Redesigning an antibody Fv against IscX

A protein surface that mixes acidic, basic and nonpolar side chains poses an awkward chemical problem. A binder must cover the nonpolar groups while finding partners for the polar ones it removes from water, and a charge that attracts one residue may repel its neighbor. The site studied here, formed by helices and loops of the Fe-S assembly protein IscX from Planctomycetota, was a surface of this kind.

Target sequence: MTDTFHWLDVQRIAEELNDTHPDLDPLHVNFVDLKNMVMNLEGFEEQPGHPVNERILEAIQQHWIEERDG

Starting antibody Fv: VH: EVQLLESGGGLVQPGGSLRLSCAASGFKIEDNLMSWVRQAPGKGLEWVSSIIGSYANTYYADSVKGRFTISRDNSKNTLYLQMNSLRAEDTAVYYCARISLGDDDSDDYIDVWGQGTTVTVSS VL: QAVLTQPASLSASPGASASLTCTLRSGFSVDDRAVYWYQQKPGSPPQYLLRYGSDSDKQQGSGVPSRFSGSKDASANAGILLISGLQSEDEADYYCMIDHVLRDVFGGGTKLTVL

This is the structural model for those sequences.
């Protein structure tokens, strides 16, 4: 299996966002833009039955904040 | 038919350990947000721990951090809660729970509960 | 203190309405999140009732009668569960919940008695 990830892999997504967008403040990225940014990540693949919603996006944002600070 | 069945509860002395199991059927646990929620006798619900994603991201209530470990075995479709350094206040019915995750905010709720397994921490 | 506060008990007559409140602690805003409601009858696990984010962002649980509804009182920083047309089977414990970064936070519960 290739090294891919999907919506439920919230920590992995946050790591990729931090690596590809080092100059962005996660708190200032709205969820529409966040969703689009995640969908454009290399290795990201949407899967049926793995939905995205506000709870998932909020978790990604929080993990991204933690990655930025750590 | 979607079902969750907990097991592994029992009587244990303070400082002891137990491992709870939750066998799932009708869905794959790795495709869902899975949680343990407990309820002490005559008390309300308390979220304990959750696990999500292919990389097994875990979350814990402050009351159990460092003592409890959530895990799963995807080949057995089974969720676990390893409980160490047990205290009297850990006495509760422990529920296994699945959180429904929809494509929008309207589907984010605990849609399947197990029947619960009872843990009693007493001398 | 507790993130979510619910009154311990509430009584109302058959056919009347009950308004169950769920107040968020300072530092949390009811306007920023949906409030989830669960019903629990003695000897049973809880059951999902509904969630309320706004009038355009709400969801009724499967098989939950329309006499159960959600709302918010922003001035009180509270979610509200309204049960109209009370029936004897509505006598139960009611829990509110919010999600915070995939951590589910429950209120202490309200025991509703239908006299």
């Amino acid at each position: 299996m290739t090294d891919t990830f999907h919506w439920l892999d919230v920590q992995r997504i946050a790591e990729e966002l931090n690596d590809t967008h080092p100059d962005l403040d996660p708190l200032h990225v709205n969820f529409v833009d966040l969703k689009n940014m995640v969908m454009n990540l290399e290795g990201f693949e949407e899967q049926p039955g793995h939905p995205v919603n506000e709870r998932i996006l909020e978790a990604i944002q929080q993990h991204w904040i933690e990655e930025r600070d750590g | 038919e979607v079902q969750l069945l907990e097991s592994g509860g029992g009587l244990v002395q303070p400082g002891g350990s137990l491992r709870l199991s939750c066998a799932a059927s009708g869905f794959k646990i790795e495709d869902n947000l899975m949680s343990w929620v407990r309820q002490a006798p005559g008390k309300g619900l308390e979220w304990v721990s959750s696990i999500i994603g292919s990389y097994a991201n875990t979350y814990y209530a402050d009351s159990v951090k460092g003592r409890f470990t959530i895990s799963r075995d995807n080949s057995k479709n089974t969720l676990y809660l390893q409980m160490n350094s047990l205290r009297a206040e850990d006495t509760a019915v422990y529920y296994c729970a699945r959180i429904s995750l929809g494509d929008d905010d309207s589907d984010d709720y605990i849609d399947v509960w197990g029947q619960g397994t009872t843990v009693t921490v007493s001398s | 203190q507790a993130v979510l506060t619910q009154p311990a008990s509430l009584s109302a007559s058959p056919g009347a309405s009950a308004s169950l409140t769920c107040t968020l602690r300072s530092g949390f805003s009811v306007d920023d999140r949906a409030v989830y409601w669960y019903q629990q009858k003695p000897g049973s696990p809880p059951q999902y009732l509904l969630r309320y984010g706004s009038d355009s962002d709400k969801q009724q649980g499967s098989g939950v009668p329309s006499r159960f509804s959600g709302s918010k009182d922003a001035s009180a920083n509270a979610g509200i569960l309204l049960i109209s047309g009370l029936q004897s089977e509505d006598e139960a414990d009611y829990y509110c919940m919010i999600d915070h970064v995939l951590r589910d936070v429950f209120g202490g519960g309200t025991k509703l008695t239908v006299l």

All structures and outcomes below were predicted computationally, and none was tested by experiment. Binder residues are marked HC (heavy chain) or LC (light chain) and are numbered sequentially along each chain, not by an antibody convention.

In the starting model, CDR-H2 lay against the target's N-terminal region, from His6 to Arg12, and also reached target His63. CDR-H1 and CDR-H3 met the target stretch from His50 to Arg55, while CDR-L3 rested on the helix bearing target Arg55, Ala59 and Gln62. Each mutant was made from the best design so far and compared with it.

1. The substitution HC Y59N replaced a CDR-H2 tyrosine that packed against target His63 and formed a hydrogen bond with it. Placed in the starting design, it appeared unfavorable to predicted binding and was discarded. The mutant could not be modelled reliably enough to assign new contacts. Asparagine can form hydrogen bonds, but it probably lacked the reach and the broad ring surface with which tyrosine met the histidine.

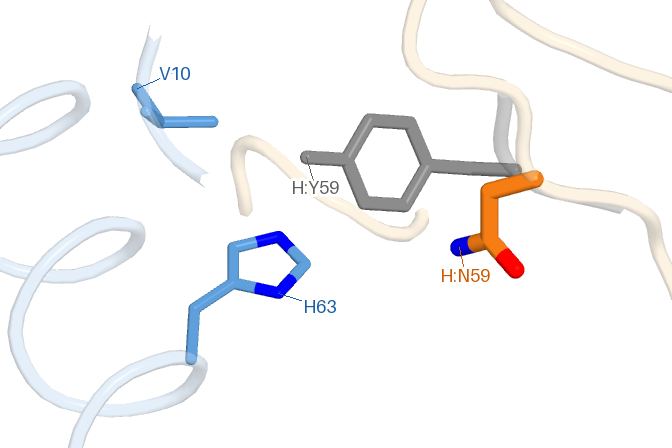
HC Y59N laid onto the earlier design's pose, with the old side chain in gray, the new one in orange, and target Val10 and His63 in blue. Only one of the repeated predictions is pictured each time, with dashes for its possible hydrogen bonds; only those that persist from model to model count as bonds in the text.

2. In HC S54T, a methyl group was added to a CDR-H2 serine that hydrogen-bonded to target His6 and, through its backbone, to target Asp9. The computed verdict on binding was neutral, and serine stayed. Threonine preserved these interactions and made a further hydrogen bond to Asp9. Such a bond may bring little net benefit when its partners must give up bonds to water.

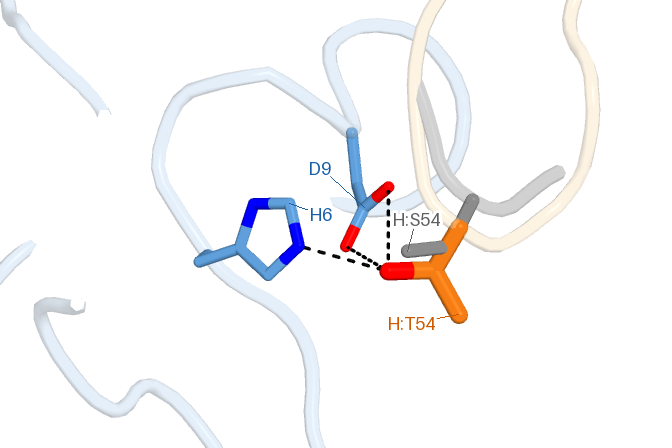
HC S54T with target His6 and Asp9.

3. The mutant HC D31Y put an aromatic ring in place of a CDR-H1 aspartate that lay against target His50 and hydrogen-bonded to it. With this change, recognition of the target was expected to continue essentially unaltered, so aspartate was retained. The tyrosine's placement was uncertain, but the result suggested that a carboxylate was not essential here.

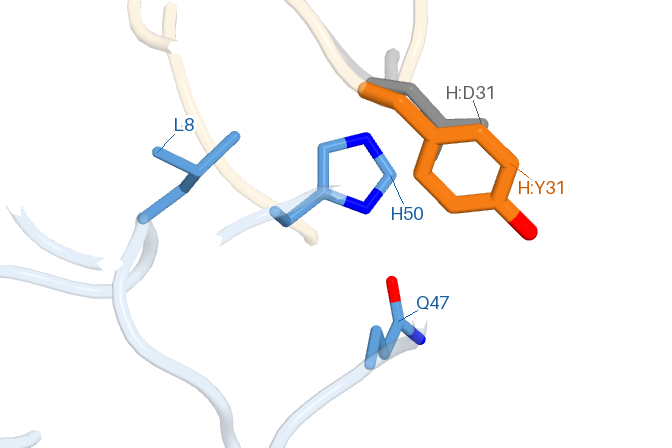
HC D31Y with target Leu8, Gln47 and His50.

4. The substitution HC K28T removed a CDR-H1 lysine that had no persistent contact with the target. Predicted affinity stayed level with that of the best design so far, and the change was not adopted. Threonine likewise made no lasting contact, so the position probably lay too far from the interface for this change of size and charge to matter.

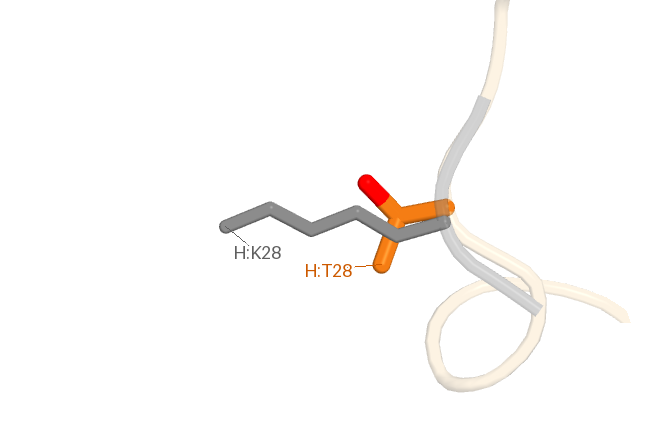
HC K28T, with no target residue near enough to be shown.

5. In LC D99E, an acidic side chain in CDR-L3 was lengthened by a methylene group. The original aspartate packed against target Arg55 and formed a salt bridge with it, while lying near the like charge of target Glu58. The predicted outcome was no appreciable change in affinity, and aspartate remained. No dependable geometry emerged for glutamate, although keeping the charge may have preserved a similar balance of attraction and repulsion.

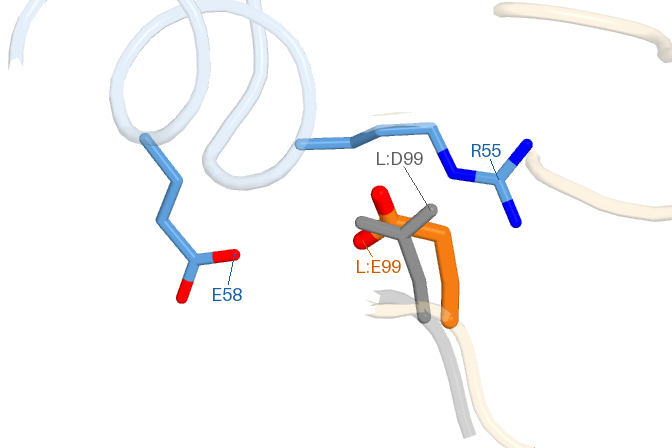
LC D99E with target Arg55 and Glu58.

6. The mutant HC Y59K exchanged the tyrosine that packed and hydrogen-bonded at target His63 for a long, flexible cation. In the model this seemed unfavorable to binding, and tyrosine was kept. The lysine's contacts could not be established. Since both a short amide and a long amine fell short, the likely requirement was the tyrosine ring, perhaps together with the hydroxyl that it held in position.

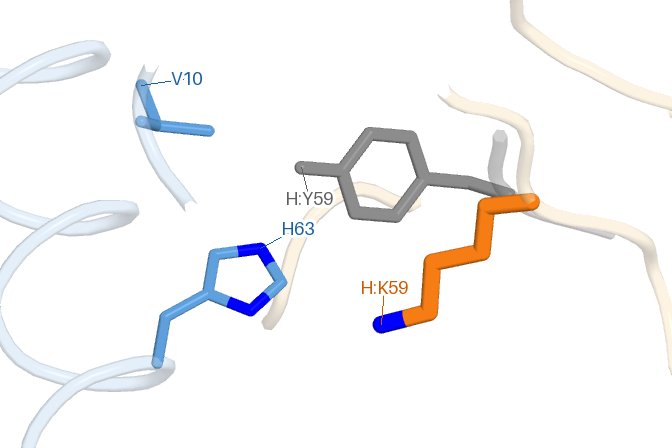
HC Y59K laid onto the earlier design's pose, with target Val10 and His63.

7. The substitution HC I99Q introduced an amide in place of a CDR-H3 isoleucine that only grazed target Arg55. The verdict on predicted binding was neutral, leaving the best design so far unchanged. Glutamine could not be located with confidence. Its tolerance was consistent with isoleucine having contributed little directly to the interface.

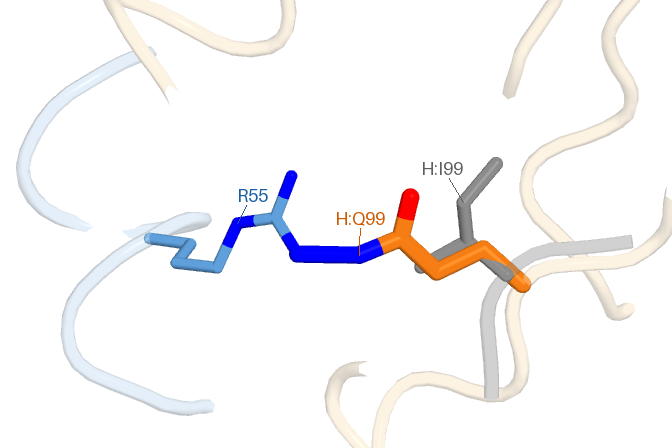
HC I99Q with target Arg55.

8. In HC G102H, a side chain was added to a CDR-H3 glycine whose backbone hydrogen-bonded to target Asn53. Recognition was predicted to remain much as before, and the substitution was not carried forward. Histidine kept the backbone bond, and neighboring HC Asp103 gained a hydrogen bond to the backbone of target Val52. Position 102 apparently acted through its main chain, and the added bond brought no evident benefit.

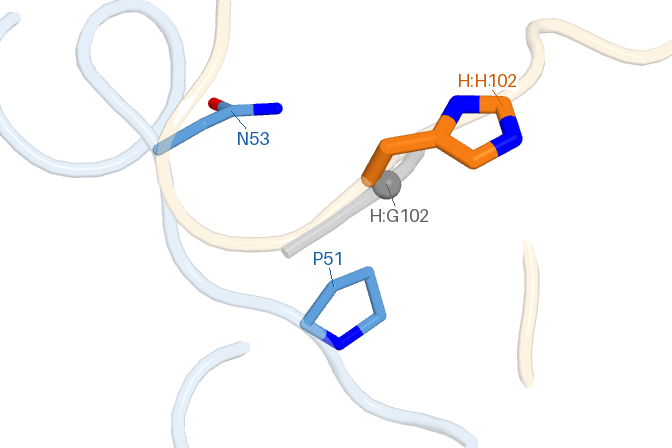
HC G102H with target Pro51 and Asn53.

9. The mutant HC L101F enlarged a CDR-H3 leucine that made only glancing contact with target Leu8, Pro51, Asn53 and Ile56. Predicted affinity rose, and this mutant became the best design so far. Phenylalanine packed against target Leu8, Asn53 and Ile56, apparently filling space that leucine had left open. Meanwhile, HC Gly102 and HC Asp108 lost their hydrogen bonds to target Asn53, and HC Asp31 ceased to pack against target His50. Better burial of nonpolar surface probably outweighed these losses.

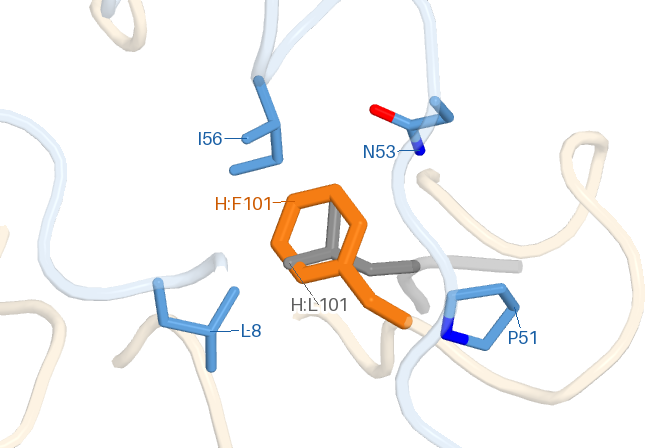
HC L101F with target Leu8, Pro51, Asn53 and Ile56.

10. The substitutions HC I52N and LC D99S were made together. HC Ile52, in CDR-H2, had rested against target Leu8, while LC Asp99 had packed against target Arg55 and paired with its charge. The predicted outcome was a large loss of affinity, and both were rejected. No trustworthy bound arrangement was obtained. Removing a hydrophobic contact and removing a salt bridge were both plausible causes, but this mutant could not separate their effects.

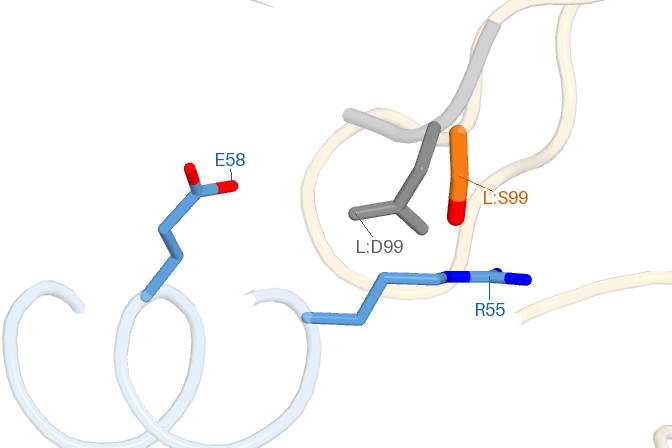
LC D99S laid onto the earlier design's pose, with target Arg55 and Glu58.

11. The substitution HC Y55R replaced a CDR-H2 tyrosine that packed against target Asp9 and Arg12 and hydrogen-bonded to Arg12 and to the backbone of target Thr2 and Thr4. Introduced into the best design so far, it appeared to weaken modelled binding and was set aside. Arginine formed a salt bridge with target Asp3 but brought its positive charge close to target Arg12. The tyrosine's contacts disappeared, as did the hydrogen bond from HC Ser54 to target His6. The new ion pair presumably could not repay the repulsion and the lost interactions.

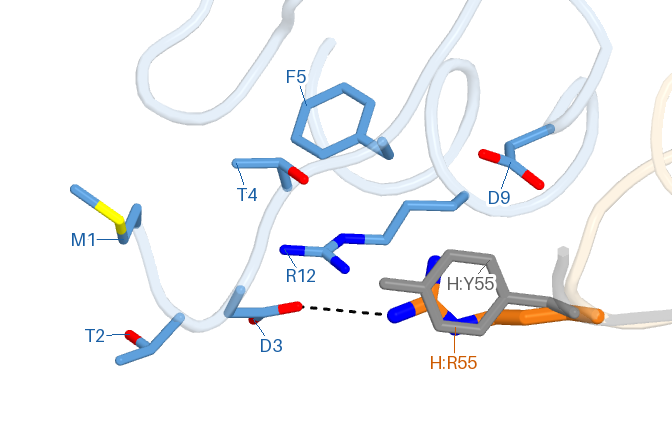
HC Y55R with the target's N-terminal region, including Thr2, Asp3, Thr4, Asp9 and Arg12.

12. In LC V101N, a polar residue of similar size replaced a CDR-L3 valine that sat against target Gln62. The computed verdict on binding was unfavorable, and valine stayed. The new contacts were uncertain, but a reasonable inference was that this face of the target helix was better served by nonpolar packing than by an amide needing hydrogen-bond partners.

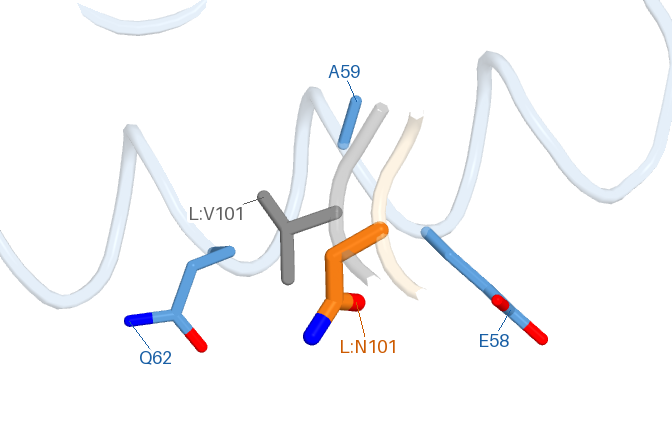
LC V101N with target Glu58, Ala59 and Gln62.

13. The mutant HC N57D converted an amide in CDR-H2 to a carboxylate of nearly the same shape. The asparagine had packed against target Gln11 and hydrogen-bonded to its backbone. With this change, recognition was expected to improve, and it joined HC L101F in the best design so far. Aspartate made the same contacts, while HC Asp31 regained packing and hydrogen bonding with target His50. The local contacts therefore did not explain the gain, although a carboxylate may have accepted a stronger hydrogen bond from the backbone NH.

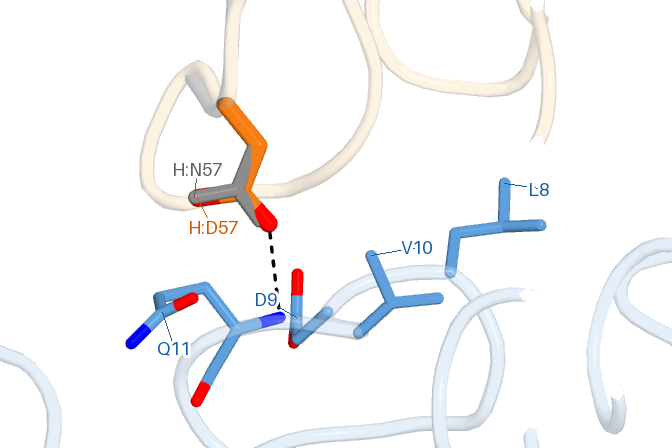
HC N57D with target Leu8, Asp9, Val10 and Gln11.

14. The substitution HC I52M exchanged the branched isoleucine beside target Leu8 for a longer, unbranched side chain. Predicted affinity fell relative to the best design so far, so isoleucine was retained. Methionine reached target Val10 and Ile56 as well as Leu8. However, HC Asp31 lost its packing and hydrogen bond with target His50, and HC Tyr55 lost its bond to the backbone of target Thr4. The longer chain may have disturbed the seating of the surrounding loops, so that wider contact did not mean a better fit.

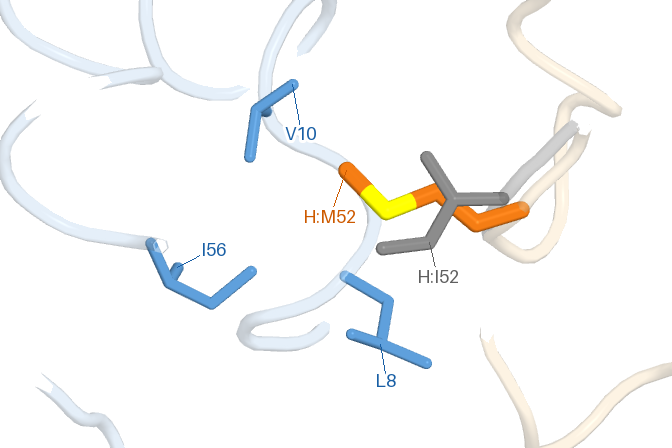
HC I52M with target Leu8, Val10 and Ile56.

15. The substitutions HC I99T and LC V101F were combined. HC Ile99 had only brushed target Arg55, whereas LC Val101 had packed against target Ala59 and Gln62. The predicted outcome was a large gain of affinity, and both were kept. HC Thr99 still scarcely reached Arg55, while LC Phe101 lay against target Glu58 and Gln62. Elsewhere, HC Phe101 gained packing against target Arg55 and LC Leu102 against target Val10, although HC Asp31 gave up its packing and side-chain hydrogen bond with target His50. The contacts suggested a benefit from laying a broad ring along the helix, but neither substitution was tested alone, so the credit belonged to the pair.

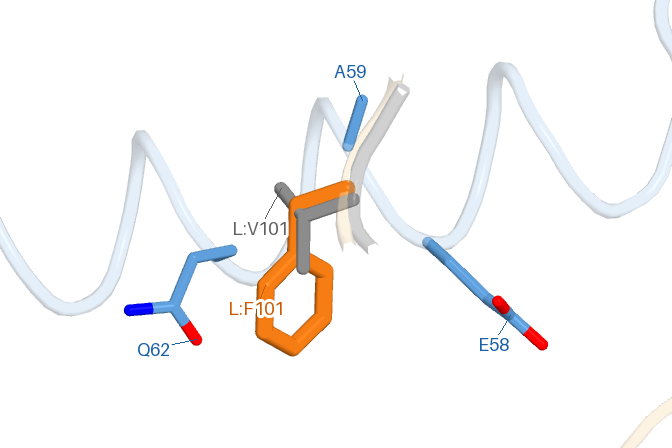
LC V101F with target Glu58, Ala59 and Gln62.

The best design overall carried HC N57D, HC I99T, HC L101F and LC V101F. It was predicted to bind far better than the starting Fv, and its interface was modelled with confidence.

Final sequence: VH: EVQLLESGGGLVQPGGSLRLSCAASGFKIEDNLMSWVRQAPGKGLEWVSSIIGSYADTYYADSVKGRFTISRDNSKNTLYLQMNSLRAEDTAVYYCARTSFGDDDSDDYIDVWGQGTTVTVSS VL: QAVLTQPASLSASPGASASLTCTLRSGFSVDDRAVYWYQQKPGSPPQYLLRYGSDSDKQQGSGVPSRFSGSKDASANAGILLISGLQSEDEADYYCMIDHFLRDVFGGGTKLTVL

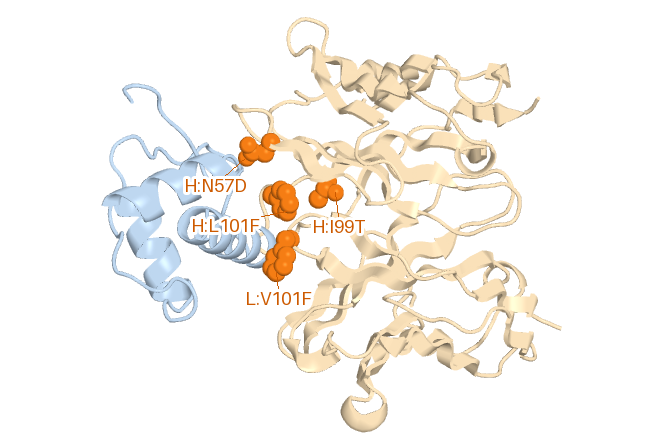
The whole final complex, with the target in pale blue, the binder in pale orange, and side chains that differ from the start as orange spheres.

Taken together, the predictions favored a binder that presented aromatic rings to this target. These were HC Phe101 against target Leu8, Asn53, Arg55 and Ile56, HC Tyr55 against target Asp9 and Arg12, and HC Tyr59 against target His63. LC Phe101, over target Glu58 and Gln62, was favored in combination with HC Thr99. Around these rings, the models preferred a compact, branched hydrophobe at HC 52, beside target Leu8, and an aspartate at HC 57, beside the backbone of target Gln11. LC Asp99 and LC Asp104 supplied salt bridges to target Arg55, and LC Leu102 added nonpolar packing, although their separate contributions were not established.

The substitutions tried at HC 28, 31, 54 and 102 made little predicted difference. The changes to avoid, according to the models, were trading the interface tyrosines for the amide or basic residues tried, placing methionine at HC 52 or asparagine at LC 101, and removing the HC 52 hydrophobe together with the LC 99 carboxylate.